# Residue replacements in a nanobody directed at ribosomal protein uL24

## The starting design

The starting design is a nanobody (VHH) modelled against the bacterial large ribosomal subunit protein uL24. All structures and binding effects described here are computed, and none has been measured.

Target sequence: MRKIRKGDEVVVIAGKDKGRRGTVLRVVDDERVVVEGINKVKKHQRPNPLKGTTGGIIEKEMPIHVSNVAIFNPHTQKPDRVGFKILEDKRKVRYFKSNGEVIDV

Starting nanobody sequence: QVQLVETGGGLVQAGGSLRLSCATSGFTVSKALTGWYRQAPGKERELVASITRLGRIIYADSVKGRFTISRDNAKNTISLEMNSLKPDDTAVYYCNILKPGDPDNNNWGQGTQVTVSS

In silico complex, binder last:
Amino acid sequence: MRKIRKGDEVVVIAGKDKGRRGTVLRVVDDERVVVEGINKVKKHQRPNPLKGTTGGIIEKEMPIHVSNVAIFNPHTQKPDRVGFKILEDKRKVRYFKSNGEVIDV
Amino acid sequence: QVQLVETGGGLVQAGGSLRLSCATSGFTVSKALTGWYRQAPGKERELVASITRLGRIIYADSVKGRFTISRDNAKNTISLEMNSLKPDDTAVYYCNILKPGDPDNNNWGQGTQVTVSS
Repeated sequence: MRKIRKGDEVVVIAGKDKGRRGTVLRVVDDERVVVEGINKVKKHQRPNPLKGTTGGIIEKEMPIHVSNVAIFNPHTQKPDRVGFKILEDKRKVRYFKSNGEVIDV
Repeated sequence: QVQLVETGGGLVQAGGSLRLSCATSGFTVSKALTGWYRQAPGKERELVASITRLGRIIYADSVKGRFTISRDNAKNTISLEMNSLKPDDTAVYYCNILKPGDPDNNNWGQGTQVTVSS
């Protein structure tokens, strides 16, 4: 069960983007995520007349390791850690460790 | 600059309903973490509900099933529908926009008073 999922708000806790917050756009694998506005690189895109693209330099968010991000807790408005618990209806959900509030709806 | 104006507060009897609205300008609400917070006298400000950029909603346990947060991207507004109100819901309610990127991108409205009488 993954601690960080698509749609999560996260704070970068290490590296060049440390302190910045963004939304997880996708989970690449067990160890890497893509976060909006984070780890942007410039890529040269070749022209493709069949698609109507003229090419040039574009910016693209590249994957970062999940150890470099922390969940953003909207209750405290601070970075936090993720725990797992089983609700009364038997659903297994994530919760914010600092205050015990459920993350999953 | 981001501006937030809350409306819809007032006095209501227990069991009643109110709908809060937050008119926003200076930023597109669909591109930010948005939410409603509240502060009762002598207490710290607490989350009521939030909507992430991709539409995930988080509610405080104390309001689940009674309150509904929504976002209208065309009107650039954030709303909180409050049903089955209790005296414990009495507080000043604040709209919040937290823009992505730098940590100082945190914007609050002036607040609207909600008073629930028993």

Numbering runs sequentially along each chain and follows no antibody scheme. In CDR2, the binder's Thr52 and Leu54 rest on the target's Glu9 and its Lys6, Gly7 and Thr23, respectively, while Arg53 and Arg56 form salt bridges with target Glu36 and Asp8. Leu33 of CDR1 lies against target Glu9 and Phe72. CDR3 hydrogen-bonds through its backbone to target Arg21, and its Asp102 pairs with target Arg20. The framework helps cover the target's Pro74, His75 and Gln77.

Each candidate is made from, and compared with, the best design so far, termed the parent.

## I57L and D102N

Together, I57L and D102N improve predicted affinity for the target. Binder position 57 only grazes target Val105 with either side chain. In CDR3, the neutral Asn102 gives up the salt bridge to target Arg20, while in CDR2 the backbone of Arg53 gains a hydrogen bond to target Glu9. The salt bridge thus appears dispensable, although neither replacement can be credited alone. This candidate becomes the parent.

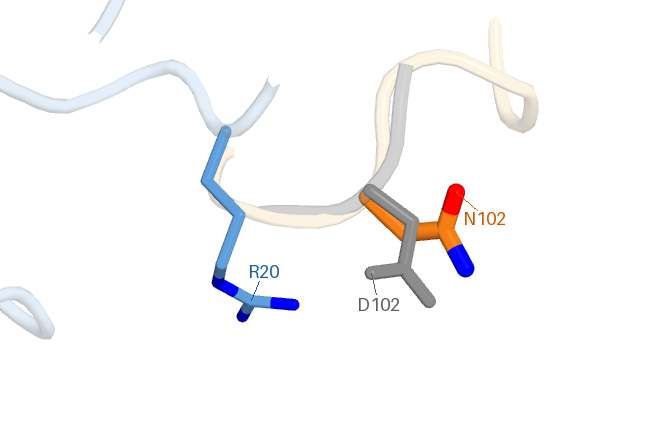
D102N beside target Arg20, with the old side chain in gray, the new one in orange and target residues in blue. These views use one predicted model apiece and draw its polar contacts as dashes; the discussion ignores those that don't recur across predictions.

## L33I and R56Y

With L33I and R56Y, the binder is expected to bind far less tightly. Binder Ile33 preserves the contacts with target Glu9 and Phe72. Tyr56 lies against target Gly7 and Val105 but cannot reproduce the arginine's salt bridge to target Asp8. Losing that charge pair plausibly costs more than is gained by removing the like charge near target Arg94. The parent is retained.

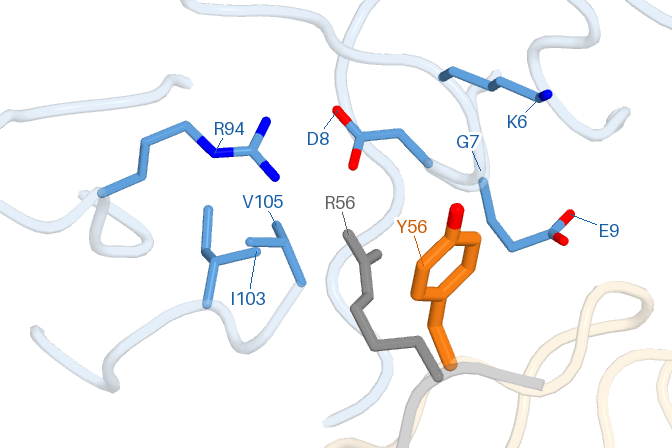
R56Y among target residues including Gly7, Asp8, Arg94 and Val105.

## L54I and P103V

In terms of predicted binding, L54I and P103V make the binder far inferior to the parent. Binder Leu54 spans target Lys6, Gly7 and Thr23, whereas isoleucine, which branches closer to the backbone, reaches only Gly7. The neighbouring Arg53 loses its hold on target Glu9 and Thr23, suggesting that leucine's shape helps seat CDR2. In CDR3, Val103 touches target Val11 where proline touched Gly19. Neither replacement is kept.

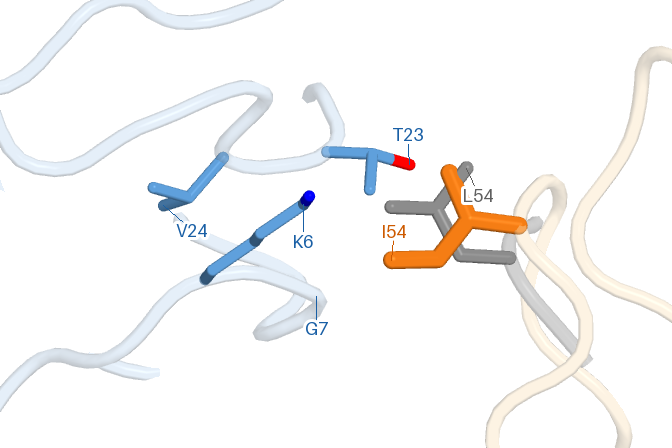
L54I with target Lys6, Gly7, Thr23 and Val24.

## L33Y and L98F

Set against the parent, L33Y with L98F is predicted to bind more weakly. Binder Tyr33 adds a hydrogen bond to target Thr23, and Phe98 settles against target Arg21, but both abandon target Phe72. Hydrogen bonds from the backbones of binder residues 53, 98 and 99 also disappear. The larger rings may displace the loops, and new contacts with target Arg20 and Ile103 evidently do not compensate. The parent stands.

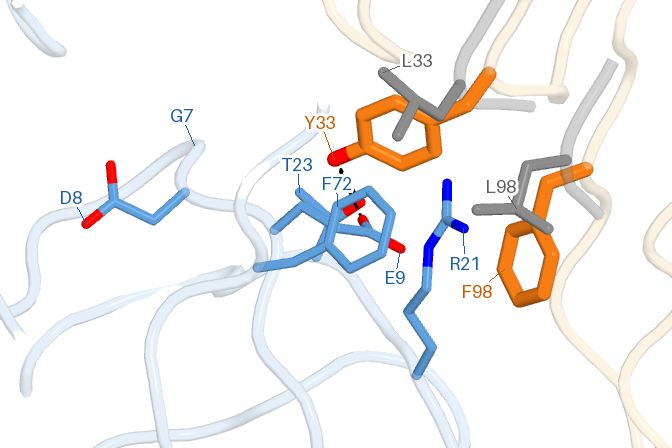
L33Y and L98F with target residues including Glu9, Arg21, Thr23 and Phe72.

## R53K and N102W

The models suggest that R53K and N102W leave affinity lower. Binder Lys53 keeps the salt bridge to target Glu36 but lacks the arginine's contact with Thr23 and its backbone bond to Glu9, so positive charge may be only part of what this position supplies. Trp102 spreads over target Asp17, Gly19 and Arg20 without rescuing the pair, and the candidate is set aside.

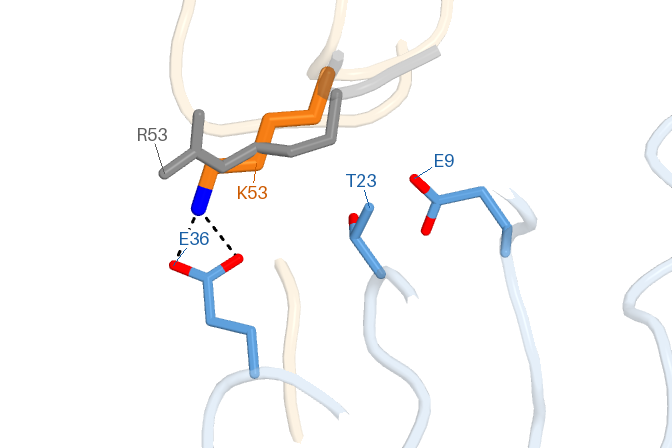
R53K with target Glu9, Thr23 and Glu36.

## L33V and I58F

The pairing of L33V with I58F improves predicted affinity. The smaller binder Val33 stays on target Glu9 but no longer reaches Phe72. In CDR2, Phe58 retains isoleucine's contact with target Pro74 and extends to target Phe96 and Ile103. An aromatic ring suits this nonpolar patch and is the likelier source of the gain, though it is not tested alone. Binder Leu54 loses target Lys6, and Leu98 its backbone bond to target Arg21, yet the candidate becomes the new parent.

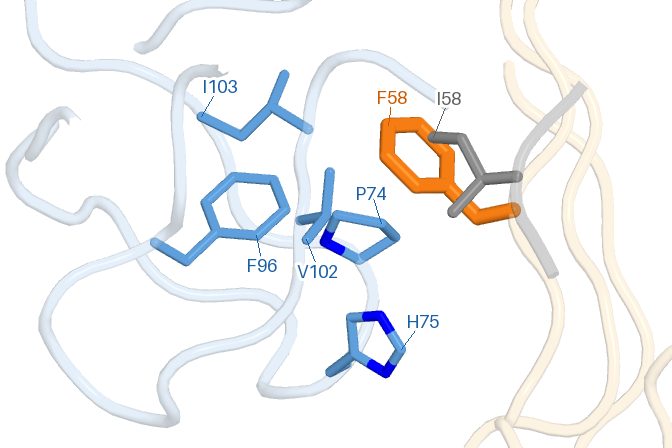
I58F with target residues including Pro74, Phe96 and Ile103.

## R56L and N96E

With R56L and N96E, the binder is expected to bind much less tightly, and no reliable complex is modelled. In the parent, Arg56 pairs with target Asp8 and hydrogen-bonds to the backbone of target Lys6, neither of which a leucine side chain can do. Binder Glu96 also puts a charge where asparagine bonded to target Gln77. Either change could be responsible, and both are discarded.

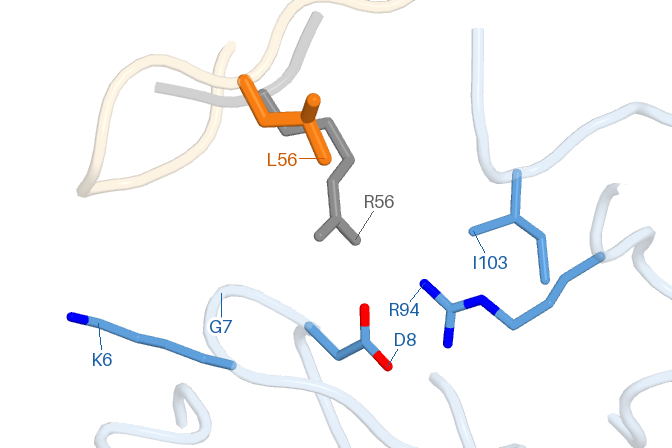
R56L superposed on the parent's pose, near target Lys6, Asp8 and Arg94.

## T52N and P100V

For binding, T52N and P100V presumably make the candidate far inferior to the parent. Binder Asn52 stays on target Glu9 and adds a hydrogen bond to the backbone of target Gly7, while Val100 reaches target Glu36. However, binder Arg53 loses target Glu9 and Thr23, and Pro103 leaves target Gly19. The new contacts may come at the price of shifting both loops. The parent is unchanged.

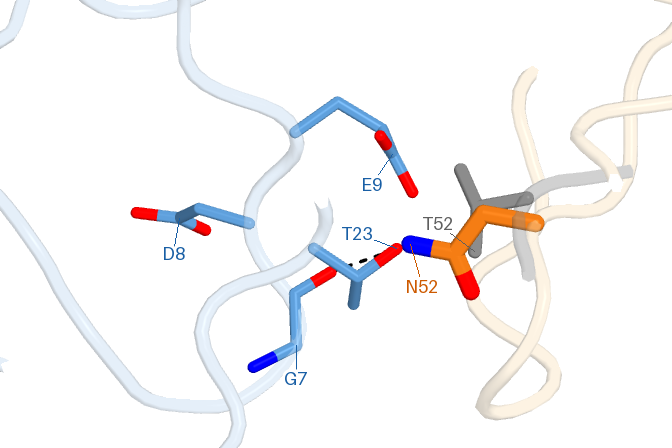
T52N with target Gly7, Asp8, Glu9 and Thr23.

## V29F and N106D

Relative to the parent, V29F with N106D is computed to be far weaker. Binder position 29, in CDR1, makes no persistent target contact with either residue. In CDR3, Asp106 exchanges a hydrogen bond to target Gln77 for a salt bridge with target Arg21. Binder Arg53 again loses target Glu9 and Thr23, a distant effect that the local contacts do not explain. The candidate is dropped.

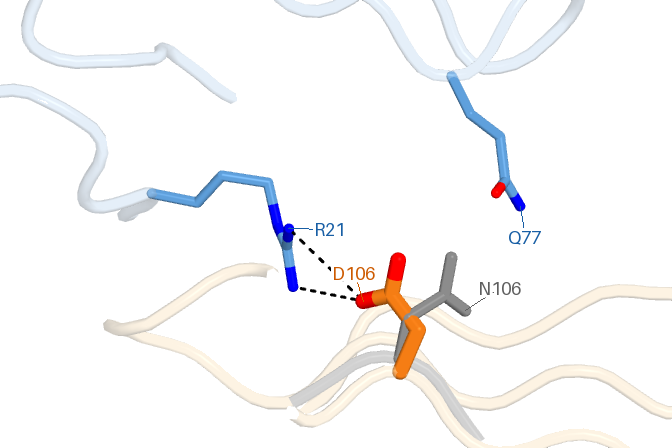
N106D with target Arg21 and Gln77.

## L98E and G101E

It would seem from the calculations that L98E and G101E leave affinity far lower, with no dependable binding pose. Binder Leu98 ordinarily rests on target Phe72, a poor partner for a carboxylate. Binder Gly101 bonds backbone to backbone with target Arg21, an approach that a side chain may obstruct. The nearby target arginines apparently do not make added negative charge worthwhile, and the parent is kept.

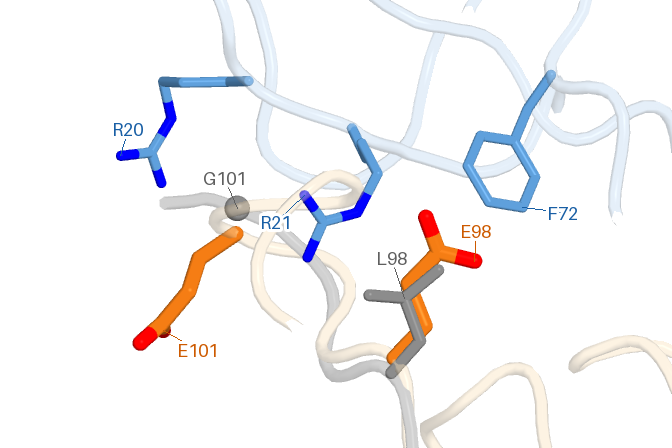
L98E and G101E overlaid on the parent's pose, with target Arg20, Arg21 and Phe72.

## R56I and N105Q

The combination of R56I and N105Q greatly weakens predicted affinity. Binder Ile56 touches only target Gly7, forfeiting the polar links to Lys6 and Asp8. Position 105 in CDR3 has little to lose, since asparagine merely brushes target Arg21, so suspicion falls mainly on the missing arginine. Contacts of binder Arg53 and Trp108 also lapse, and neither replacement is adopted.

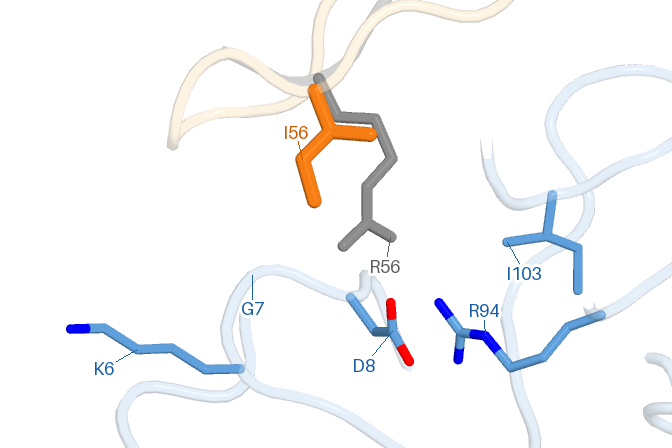
R56I with target residues including Lys6, Gly7 and Asp8.

## R56D and P103G

With R56D and P103G, binding is expected to be far looser, and the model finds no convincing placement. Binder Asp56 would face target Asp8 with a like charge. Gly103 removes the proline that lies on target Gly19 and bonds through its backbone to target Arg21, probably making CDR3 more flexible. The parent remains in place.

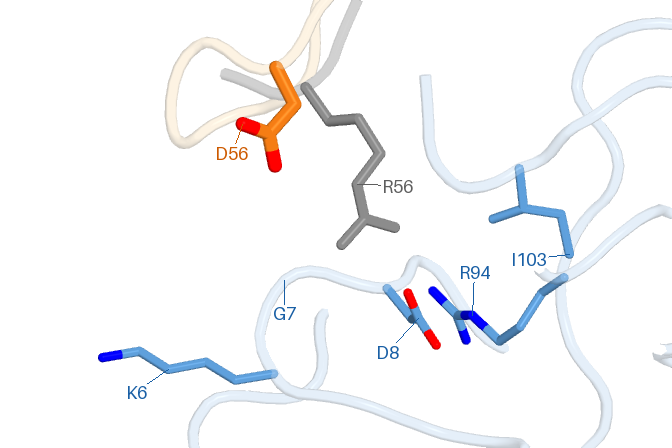
R56D placed on the parent's pose, near target Lys6, Asp8 and Arg94.

## L54N and F58I

In predicted binding, L54N and F58I leave the binder far inferior to the parent. Binder Asn54 keeps target Gly7 but loses Thr23, and Arg53 slips from target Glu9 and Thr23. Returning to Ile58 preserves target Pro74 while surrendering target Phe96 and Ile103. Reduced packing at both sites plausibly outweighs a new hydrogen bond from binder Asn102 to target Arg20. The candidate is not carried forward.

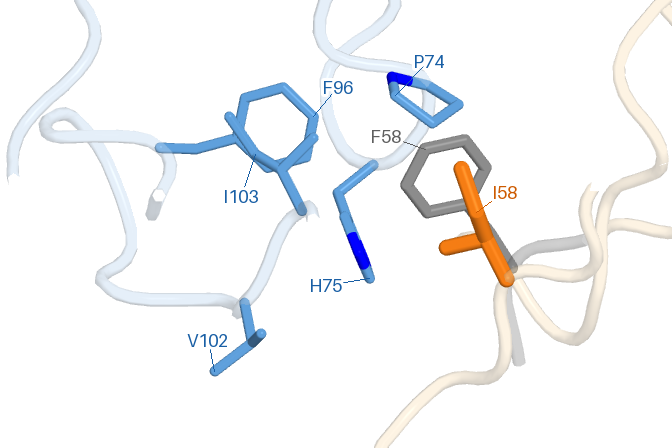
F58I with target residues including Pro74, Phe96 and Ile103.

## F58P and P100M

Compared with the parent, F58P with P100M is predicted to be far weaker and yields no trustworthy complex. Binder Pro58 is probably too small to cover target Pro74, Phe96 and Ile103, and may distort the local backbone. Binder Pro100 scarcely meets target Arg21, so methionine may instead alter the shape of CDR3. Both replacements are rejected.

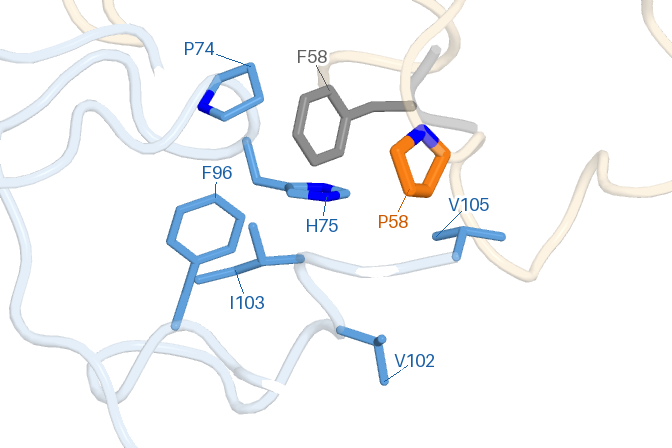
F58P superposed on the parent's pose, near target Pro74, Phe96 and Ile103.

## T52P and N106Q

The predictions indicate that T52P and N106Q leave affinity much lower. Binder Gln106 preserves the hydrogen bond to target Gln77. Pro52, by contrast, leaves target Glu9, while binder Arg53 loses its bond to that residue and Arg56 its salt bridge to target Asp8. A proline-induced distortion of CDR2 is the simplest reading. The parent is retained.

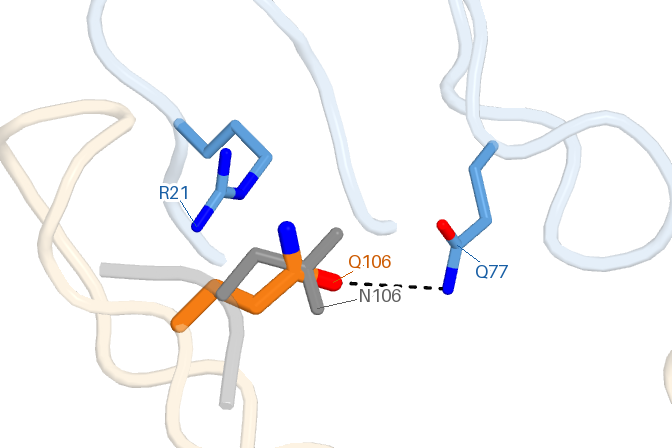
N106Q with target Arg21 and Gln77.

## T52R and G101W

Introducing T52R and G101W sharply weakens predicted affinity, and no well-defined pose emerges. Both put bulky side chains at close approaches: binder Thr52 lies against target Glu9, and binder Gly101 meets the backbone of target Arg21. Crowding may outweigh any attraction between the new arginine and Glu9. Neither change is kept.

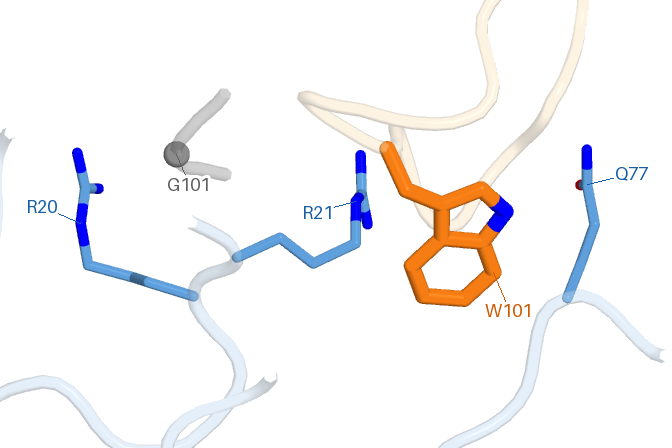
G101W overlaid on the parent's pose, with target Arg20, Arg21 and Gln77.

## L54V and L98Y

With L54V and L98Y, the binder is expected to bind less tightly. The shorter binder Val54 loses target Thr23, and Arg53 loses target Glu9 and Thr23, as with the other replacements at position 54. Binder Tyr98 leaves target Phe72 to lie on and hydrogen-bond to Arg21, while binder Lys99 loses its own bond there. A new salt bridge between framework Lys64 and target Glu101 does not appear to compensate, and the parent stands.

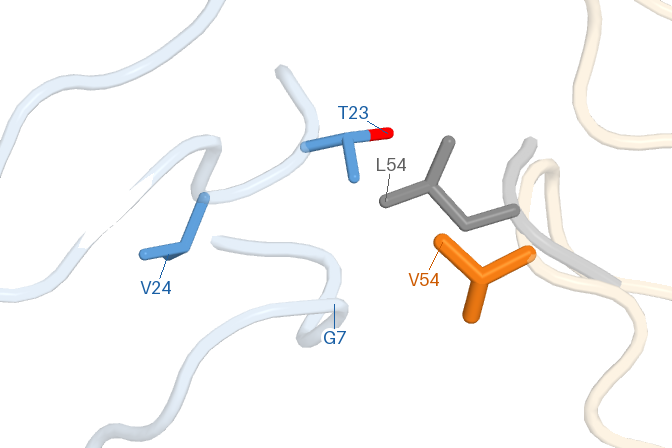
L54V with target Gly7, Thr23 and Val24.

## The final design

The best design carries L33V, I57L, I58F and D102N. It is predicted to bind far better than the starting design, with a confidently modelled interface.

Final nanobody sequence: QVQLVETGGGLVQAGGSLRLSCATSGFTVSKAVTGWYRQAPGKERELVASITRLGRLFYADSVKGRFTISRDNAKNTISLEMNSLKPDDTAVYYCNILKPGNPDNNNWGQGTQVTVSS

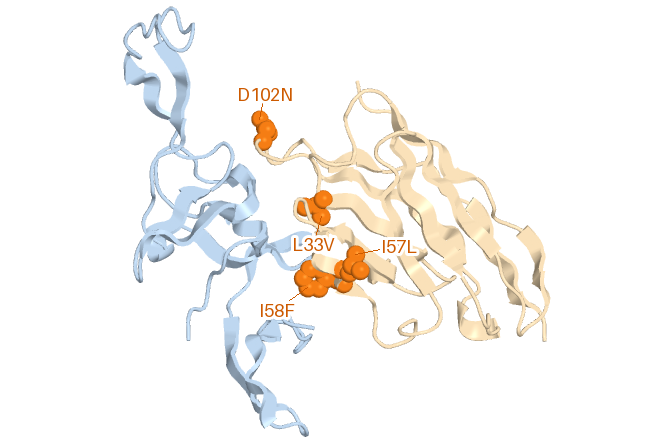
The final complex, with the target in pale blue, the binder in pale orange and side chains that differ from the start as orange spheres.

## What the target asks of a binder

Because replacements come in pairs, preferences at single positions remain inferences. The predictions favor a CDR2 with compact Thr52 on target Glu9, Arg53 bridging to target Glu36, Leu54 across target Gly7 and Thr23, and Arg56 paired with target Asp8. They also favor an aromatic side chain at binder position 58, covering target Pro74, Phe96 and Ile103. In CDR1, a small valine suffices at position 33.

In CDR3, the predictions favor Leu98 on target Phe72, glycine at 101 against target Arg21 and prolines at 100 and 103, while position 102 needs no charge. Binder Tyr37, Asn96, Asn106 and Trp108 surround target Gln77, although the framework residues among them are untested.

The models disfavor removing binder Arg56, placing proline at 52 or 58, crowding positions 52, 98 or 101, and adding acidic residues to CDR3. A new hydrogen bond or salt bridge offers little predicted benefit when binder Arg53 loses its footing on target Glu9 and Thr23.